The binder covered a mixed surface on a bacterial histidine kinase: a hydrophobic patch on a few strands, flanked by helices rich in arginine and lysine. It was a three-helix minibinder of 72 residues, with its third helix making most of the contact.

Target sequence: MEPPFPALSGADLDRLGAALLRSAADAIVYSGKDGRIGFWNEGAERLFGFTASEAVGQSLDLIIPERQRARHWEGYDAVMATGESRYGKGDTLSVPALHKDGRRISVEFTIVPVHDENGAMAGMAAVLRDVTARFEEMKALRRQLSGR

Starting binder sequence: GPVSREEAEAIIREVVEENRKNFPEVTDEEVEEIVRELLEEALAEGLNEDEVFDLAMGAGFLLLILRALRKR

Structure prediction before any mutation:
């Protein structure tokens, strides 16, 4: 008789989580209550061009176009103040961002609220992908249909 | 050159509707308010087509704000 498969717990679960973060193809970024970057995986290095050593400790302003910063921080602060959505789903957003070389990119991401030991919001993780090509295709189609 | 009001609104509406599909709780009235806000900014600043697309992408941040305020 085979023994039942035990559920992962404690350090084993932590090791699984770390492995998944390392092996993920998508960009993963964590920022705390102050909006400073606390984690930046290899996917984020590929997407934004900044190495983890360049990004960790910096404000999220690092990758946010100046025109959008006020709106971004208003949204960030509102989410931090209200906690995660009651429905708990990772909602997908498409927003503008900046690559290290200065070019504009479009990213689509989901938000993962992270709570501290007391259940209060400690920060937010994001899982991001590049959707610049999708929006460039939208622009091109619009120009074609408008007769331009 | 700066886009016309009609061109700016069409671009903004298309981008907002693309982003909106992941926010089923957002009402048509809320979408109209987002469009109006972004359109006012585009016209006040005389933005060209590419700048209007970039501005309209910022609607994602406005949608996030709306969800956060609704989900106390």
């Amino acid at each position: 008789m085979e023994p039942p498969f035990p559920a992962l717990s404690g350090a084993d679960l932590d090791r699984l989580g770390a492995a998944l973060l390392r092996s993920a193809a998508d960009a993963i970024v964590y920022s705390g209550k102050d909006g400073r970057i606390g984690f930046w995986n290899e996917g984020a290095e590929r997407l934004f061009g900044f190495t983890a050593s360049e990004a960790v400790g910096q404000s999220l302003d690092l990758i946010i176009p100046e025109r959008q910063r006020a709106r971004h921080w208003e949204g960030y602060d509102a989410v931090m103040a209200t906690g995660e959505s009651r429905y708990g789903k990772g909602d997908t957003l498409s927003v503008p961002a900046l690559h290290k070389d200065g070019r504009r990119i479009s990213v689509e991401f989901t938000i993962v609220p992270v709570h501290d030991e007391n259940g209060a919001m400690a920060g937010m993780a994001a899982v991001l992908r590049d959707v610049t090509a999708r929006f460039e295709e939208m622009k091109a189609l619009r120009r074609q249909l408008s007769g331009r | 050159g700066p886009v016309s009001r009609e061109e700016a609104e069409a671009i903004i509406r298309e981008v907002v509707e693309e982003n909106r599909k992941n926010f089923p709780e957002v009402t048509d009235e809320e979408v109209e308010e987002i469009v109006r806000e972004l359109l006012e900014e585009a016209l006040a600043e005389g933005l060209n087509e590419d700048e209007v697309f970039d501005l309209a992408m910022g609607a994602g941040f406005l949608l996030l704000i709306l969800r956060a305020l609704r989900k106390r």

All structures and changes in binding described here came from computation, and none from experiment. Every swap was made in the binder, and each variant was compared with the working design, the best one up to that point.

## Variant 1: positions 18, 47 and 71

The swaps were Glu18 to Trp, Leu47 to Trp and Lys71 to Gln. Glu18, on helix 1, had rested against target Met138, the loop residue Leu47 against target Arg67, and Lys71 had only grazed target Arg86. The calculation strongly disfavored the variant, and it was dropped. No reliable binding arrangement emerged. Two bulky indole rings may have been hard to accommodate, but the blame could not be divided.

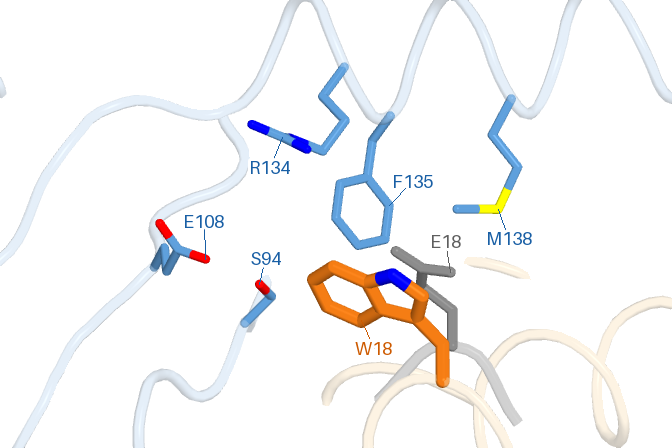
Glu18 to Trp near target Arg134, Phe135 and Met138, with the old side chain in gray, the new one in orange and target residues in blue. In every panel, a dashed line is a polar contact in that particular model; some don't hold up in repeat predictions, and the text doesn't count them.

## Variant 2: position 68

Ala68 to Ser altered a small helix 3 residue that lay against target Ala78. Predicted binding was essentially unchanged, so the starting design stayed. Serine kept the same contact, and its hydroxyl apparently fitted without adding anything.

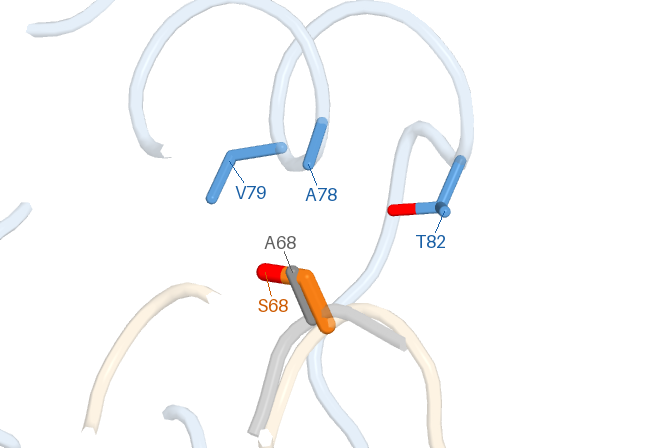
Ala68 to Ser beside target Ala78, Val79 and Thr82.

## Variant 3: position 18

Glu18 to Phe replaced the acid lying against target Met138. This variant was predicted to bind far more weakly and was set aside. The model could not place it with confidence. Aromatic rings often pair well with methionine, yet both tried here fared badly, suggesting that this spot suited a flexible, polar side chain.

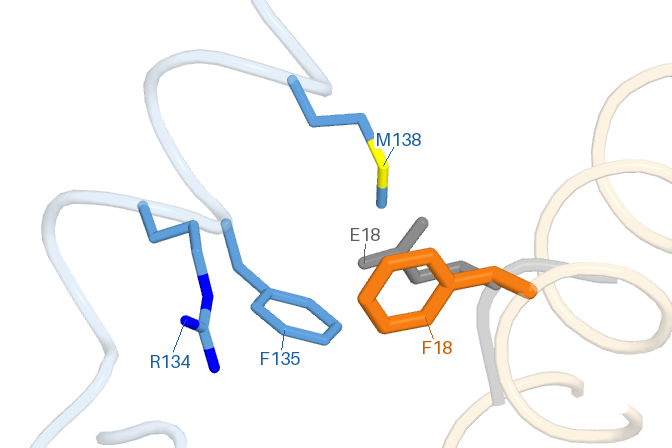
Glu18 to Phe near target Arg134, Phe135 and Met138.

## Variant 4: positions 14 and 41

Glu14 to Pro came with Glu41 to Asp. Glu14, on helix 1, had touched target Met138 and formed a salt bridge with Arg142, while Glu41, on helix 2, had paired with target Arg67 and Arg71. By the score the result was far inferior, and neither swap was kept. The complex had no dependable geometry. Proline disrupts helices and aspartate has less reach than glutamate, so either could have been responsible.

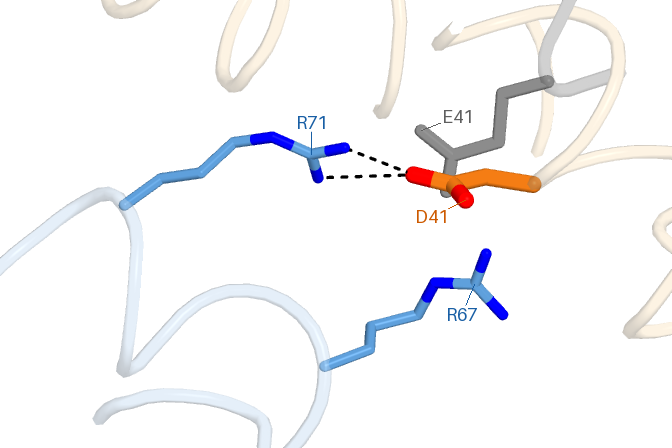
Glu41 to Asp with target Arg67 and Arg71.

## Variant 5: position 61

Phe61 to His changed a central helix 3 residue nestled among target Arg71, His72 and Val95. The calculation disfavored it, and phenylalanine stayed. The binder's placement became uncertain, perhaps because the smaller, more polar imidazole filled this partly hydrophobic site poorly.

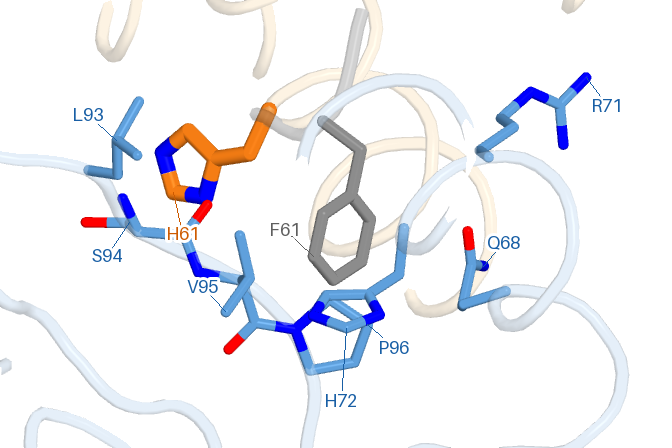
Phe61 to His, overlaid on the earlier design's pose, among target Arg71, His72 and Val95.

## Variant 6: positions 62 and 71

Leu62 to Ala and Lys71 to Arg both fell on helix 3. Leu62 had leaned on target Arg71, and Lys71 had brushed target Arg86. The score hardly moved, and the swaps were not adopted. Ala62 lost steady contact, and the binder's new arginine lay against target Arg86, bringing like charges together. Binder Glu37 also lost its salt bridge to target Arg71. These contacts were either minor or offsetting.

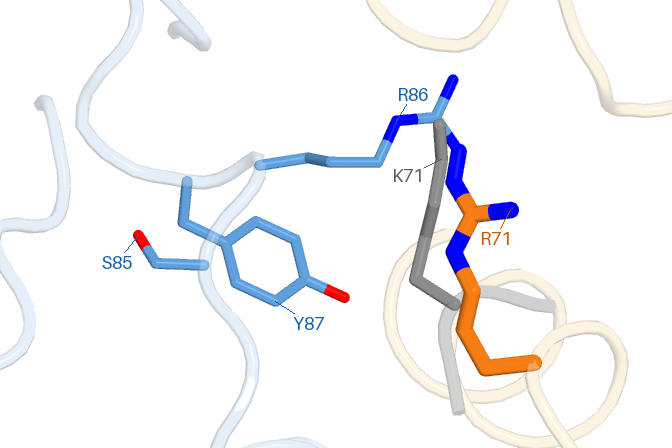
Lys71 to Arg near target Ser85, Arg86 and Tyr87.

## Variant 7: positions 19 and 61

Asn19 to Gln was combined with Phe61 to Tyr. Asn19, on helix 1, had touched target Ser94 and hydrogen-bonded to its backbone, and Phe61 had sat among target Arg71, His72 and Val95. The pair was predicted to bind more tightly and entered the working design. Both new residues kept the old contacts, which left the gain unexplained. Glutamine's reach or tyrosine's hydroxyl, on a ring of otherwise unchanged shape, may have helped.

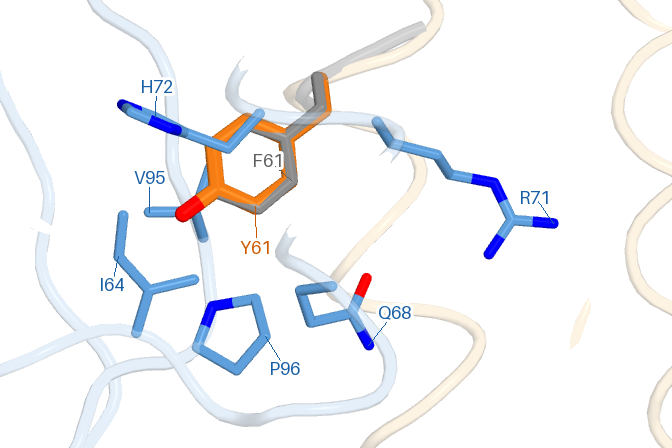
Phe61 to Tyr among target Gln68, Arg71, His72 and Val95.

## Variant 8: positions 43, 68 and 72

This variant carried Leu43 to Arg, Ala68 to Ser and Arg72 to Ala. Leu43, on helix 2, had made no lasting target contact, Ala68 had met target Ala78, and the terminal Arg72 had skimmed target Arg86. The calculation favored the set, and all three were carried forward. Ser68 kept its contact and added a hydrogen bond to target Glu84, while Arg43 and Ala72 stayed clear of the target. That bond, or less positive charge near target Arg86, may have contributed, although serine alone had been neutral in variant 2.

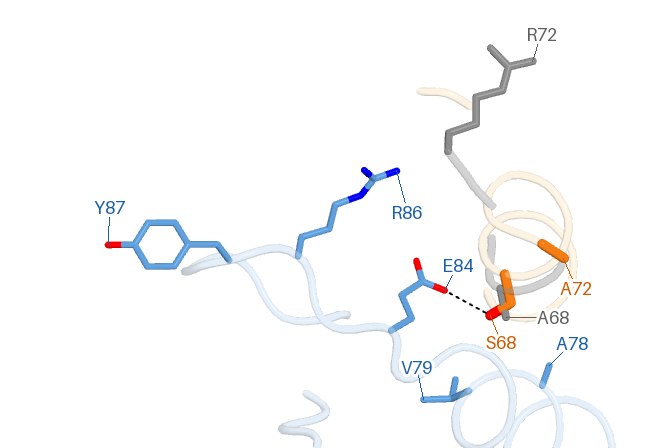
Ala68 to Ser and Arg72 to Ala near target Ala78, Glu84 and Arg86.

## Variant 9: positions 60 and 68

Gly60 to Leu accompanied Ser68 to Ala on helix 3. Gly60 had lain just within reach of target Leu93 and Ser94, and Ser68 had engaged target Ala78 and Glu84. The changes were predicted to destabilize the complex and were discarded. Leu60 only grazed target Leu93, and Ala68 could not make the hydrogen bond. Binder Gln19 and Leu64 lost packing against target Ser94 and Ile111, respectively, while other contacts formed, so the added bulk may have shifted the helix.

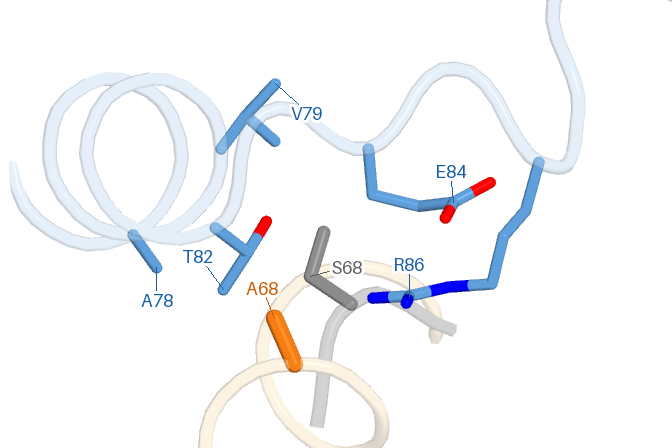
Ser68 to Ala near target Ala78, Thr82 and Glu84.

## Variant 10: position 65

Ile65 to Ala shortened a helix 3 side chain that had covered target Glu74 and Gly75. The variant was far inferior by the score, and isoleucine was retained. Alanine reached only Glu74. Binder Leu69 came against target Ala78, and binder Glu14 left target Met138. In this design, the lost packing seemingly went without adequate compensation.

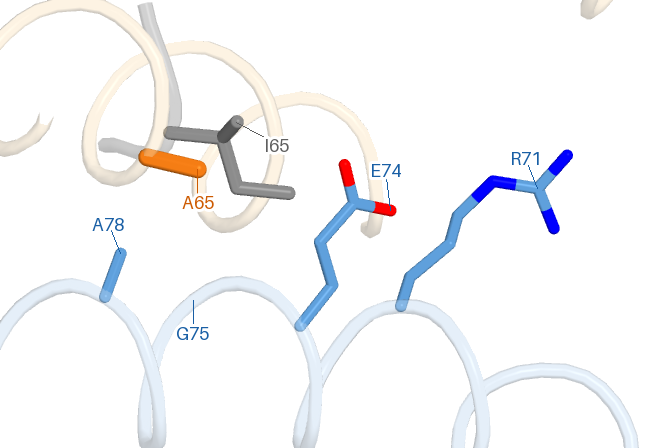
Ile65 to Ala opposite target Glu74, Gly75 and Ala78.

## Variant 11: positions 50, 64 and 68

Helix 3 received Asp50 to Asn, Leu64 to Ala and Ser68 to His. Asp50 had formed a salt bridge with target Lys139, Leu64 had fitted among target Val79, Asp91, Leu93 and Ile111, and Ser68 had contacted target Ala78 and Glu84. Much weaker binding was predicted, and none was kept. Asn50 held target Lys139 by a hydrogen bond only, and Ala64 scarcely reached target Leu93. His68 packed against target Ala78, Val79 and Thr82 and bonded to the Ala78 backbone. Emptying the hydrophobic pocket was a plausible main cost, though it was not tested alone.

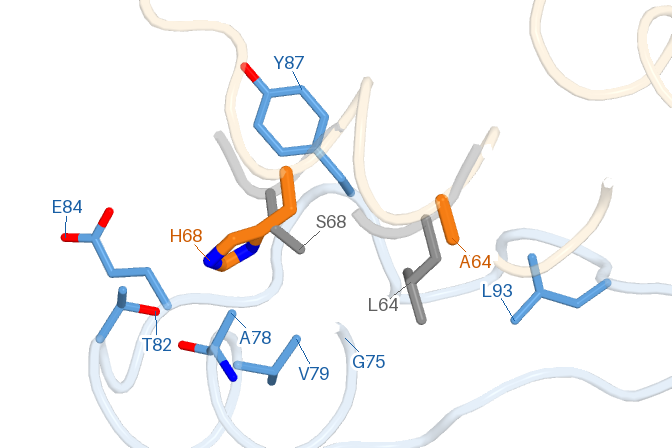
Ser68 to His and Leu64 to Ala near target Ala78, Val79, Thr82 and Leu93.

## Variant 12: positions 11 and 54

Ile11 to Tyr was paired with Asp54 to Leu. Ile11, on helix 1, had rested on target Arg142. Asp54, on helix 3, had made a salt bridge with target Arg104 and a backbone hydrogen bond to target Gln68. The calculation heavily disfavored the pair, which was dropped. Tyr11 still touched target Arg142, but Leu54 merely lay against target Arg104, and binder Phe53 and Leu55 each lost packing. Leaving that arginine without its acidic partner probably contributed.

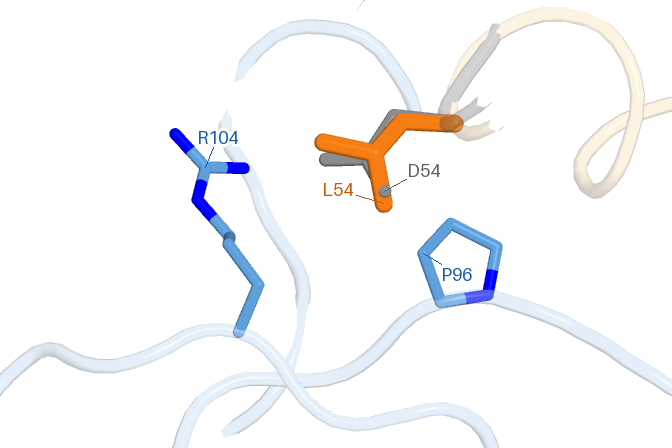
Asp54 to Leu beside target Pro96 and Arg104.

## Variant 13: positions 33 and 61

The swaps were Glu33 to Asn and Tyr61 to Phe. Glu33, on helix 2, had no persistent target contact, whereas Tyr61 had packed among target Arg71, His72 and Val95. This variant was predicted to bind more weakly, so the working design stood. Asn33 remained out of contact, and Phe61 kept the same neighbors and added target Gln68. The contacts did not explain the loss. Together with variant 7 it hinted at a preference for tyrosine, though both comparisons included a second swap.

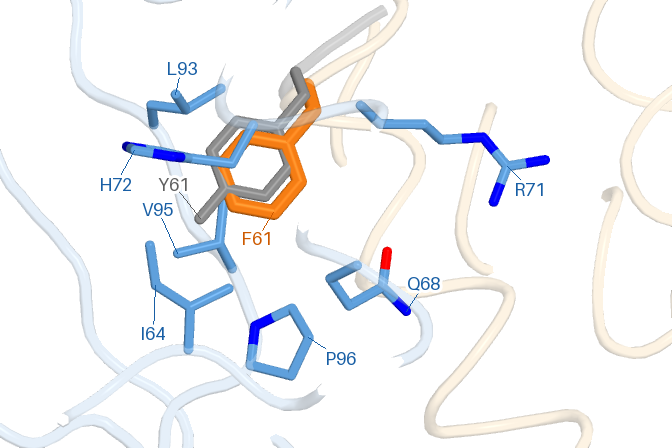
Tyr61 to Phe among target Gln68, Arg71, His72 and Val95.

## Variant 14: positions 38 and 49

Leu38 to Ala came with Glu49 to Asn. Leu38, on helix 2, had marginal contact with target Arg71, and Glu49, early in helix 3, had formed salt bridges with target Arg143 and Arg148. The swaps were predicted to stabilize the complex, and both joined the working design. Ala38 made no steady contact. Asn49 lay against target Arg143 and hydrogen-bonded to the backbone of target Lys139, whose salt bridge passed from binder Asp50 to Asp54. A closer fit here may have outweighed the loss of exposed ion pairs, which are often weak in water.

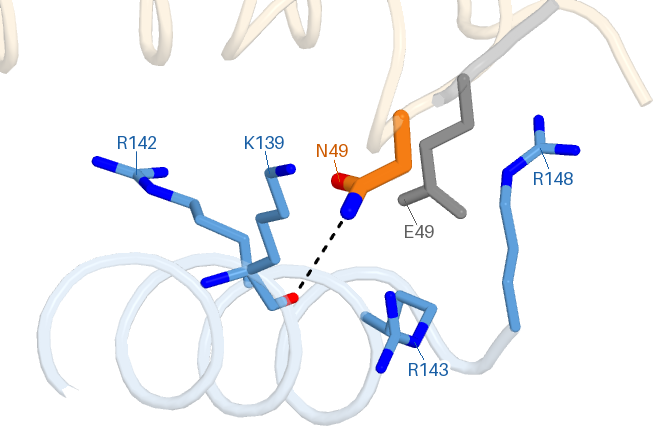
Glu49 to Asn near target Lys139, Arg143 and Arg148.

## Variant 15: positions 10 and 45

Ala10 to Tyr, on helix 1, was tried with Glu45 to Asp, on helix 2. The old residues had only lightly touched target Arg142 and Arg67, respectively. The calculation showed no clear preference, and neither was adopted. Tyr10 settled against target Arg142 and Asp45 formed a salt bridge with target Arg67. However, binder Ile11 and Glu14 lost their hold on target Arg142, so gains and losses may have cancelled.

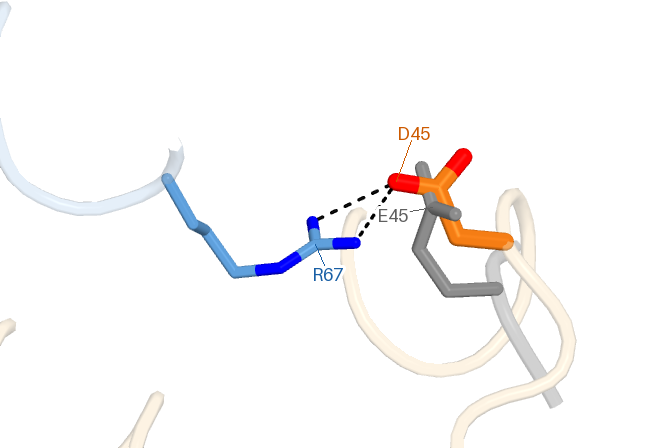
Glu45 to Asp with target Arg67.

## Variant 16: position 65

Ile65 to Ala was tried again, now with Ala38 and Asn49 in the binder. Isoleucine had still covered target Glu74 and Gly75. The variant was superior by the score and became the working design. Alanine again touched only Glu74, but this time binder Tyr61 reached target Phe109, Leu62 met target Glu74, and Glu41 regained a salt bridge with target Arg71. Some packing was lost, including that of Tyr61 with target Leu93. The contrast with variant 10 suggested that a small residue paid off only when the helix could settle into compensating contacts.

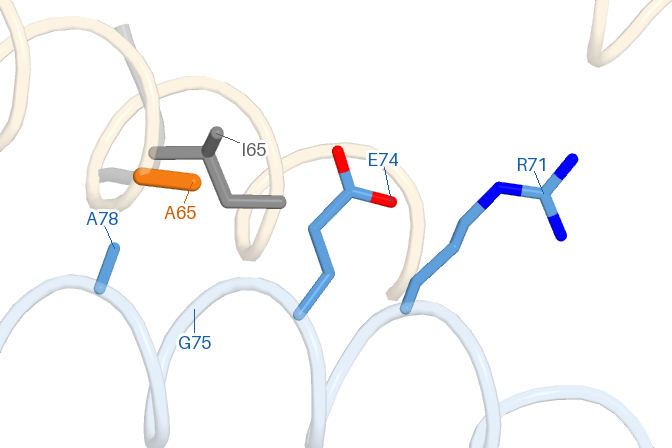
Ile65 to Ala facing target Arg71, Glu74 and Gly75.

## Variant 17: position 53

Phe53 to Val removed a helix 3 ring that had lain across target Phe135, Met138 and Lys139. Predicted binding stayed about level, and phenylalanine was kept. Valine touched only Lys139, while binder Gln19 gained contact with target Leu93 and Asn49 bonded to the target Lys139 backbone. The ring's broader coverage appeared dispensable in this setting.

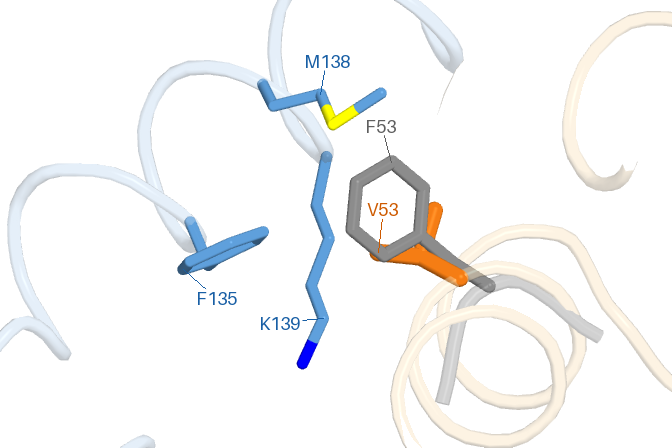
Phe53 to Val near target Phe135, Met138 and Lys139.

## The resulting design and the target's preferences

The best design was variant 16, which had a confidently modelled interface and was predicted to bind far more tightly than the start. It carried Asn19 to Gln, Leu38 to Ala, Leu43 to Arg, Glu49 to Asn, Phe61 to Tyr, Ile65 to Ala, Ala68 to Ser and Arg72 to Ala.

Final binder sequence: GPVSREEAEAIIREVVEEQRKNFPEVTDEEVEEIVREALEEARAEGLNNDEVFDLAMGAGYLLLALRSLRKA

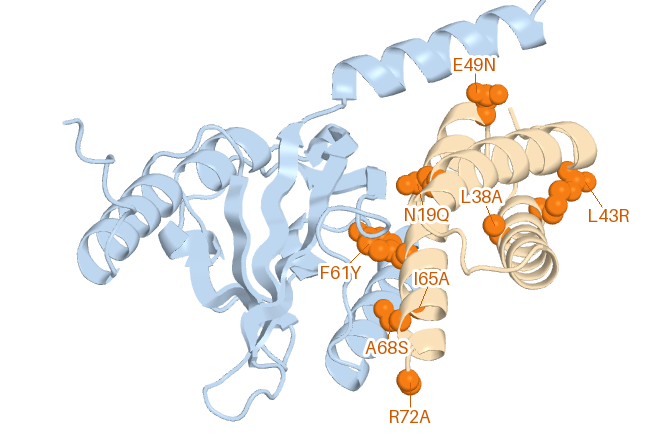
The whole final complex, with the target in pale blue, the binder in pale orange and the side chains that differ from the start as orange spheres.

The predictions favored a hydrophobic center on helix 3. Binder Met57 lay over target Val95, Pro96 and Phe135, and Leu64 filled the pocket of target Val79, Leu93 and Ile111. Position 61 suited a six-membered aromatic ring, probably tyrosine, against target Arg71, His72, Val95 and Phe109.

Around this center, the favored designs met the target's positive charges with acids: binder Glu14 with target Arg142, Glu37, Glu41 and Glu45 with target Arg67 or Arg71, and Asp50 and Asp54 with target Arg104, Lys139 or Arg143. Neutral amides served at binder positions 19 and 22, which bonded to the target backbone, and at 49. Serine fitted at 68, although its bond to target Glu84 did not persist in the final model. Positions 53 and 62 tolerated smaller residues, while the best size at 65 depended on the rest of the binder.

The calculations argued most directly against an aromatic residue at binder position 18 and histidine at 61. With less certainty, since these swaps came in combination, they also disfavored proline in helix 1, bulk at 60, shrinking Leu64 and replacing Asp54 with a hydrophobic residue.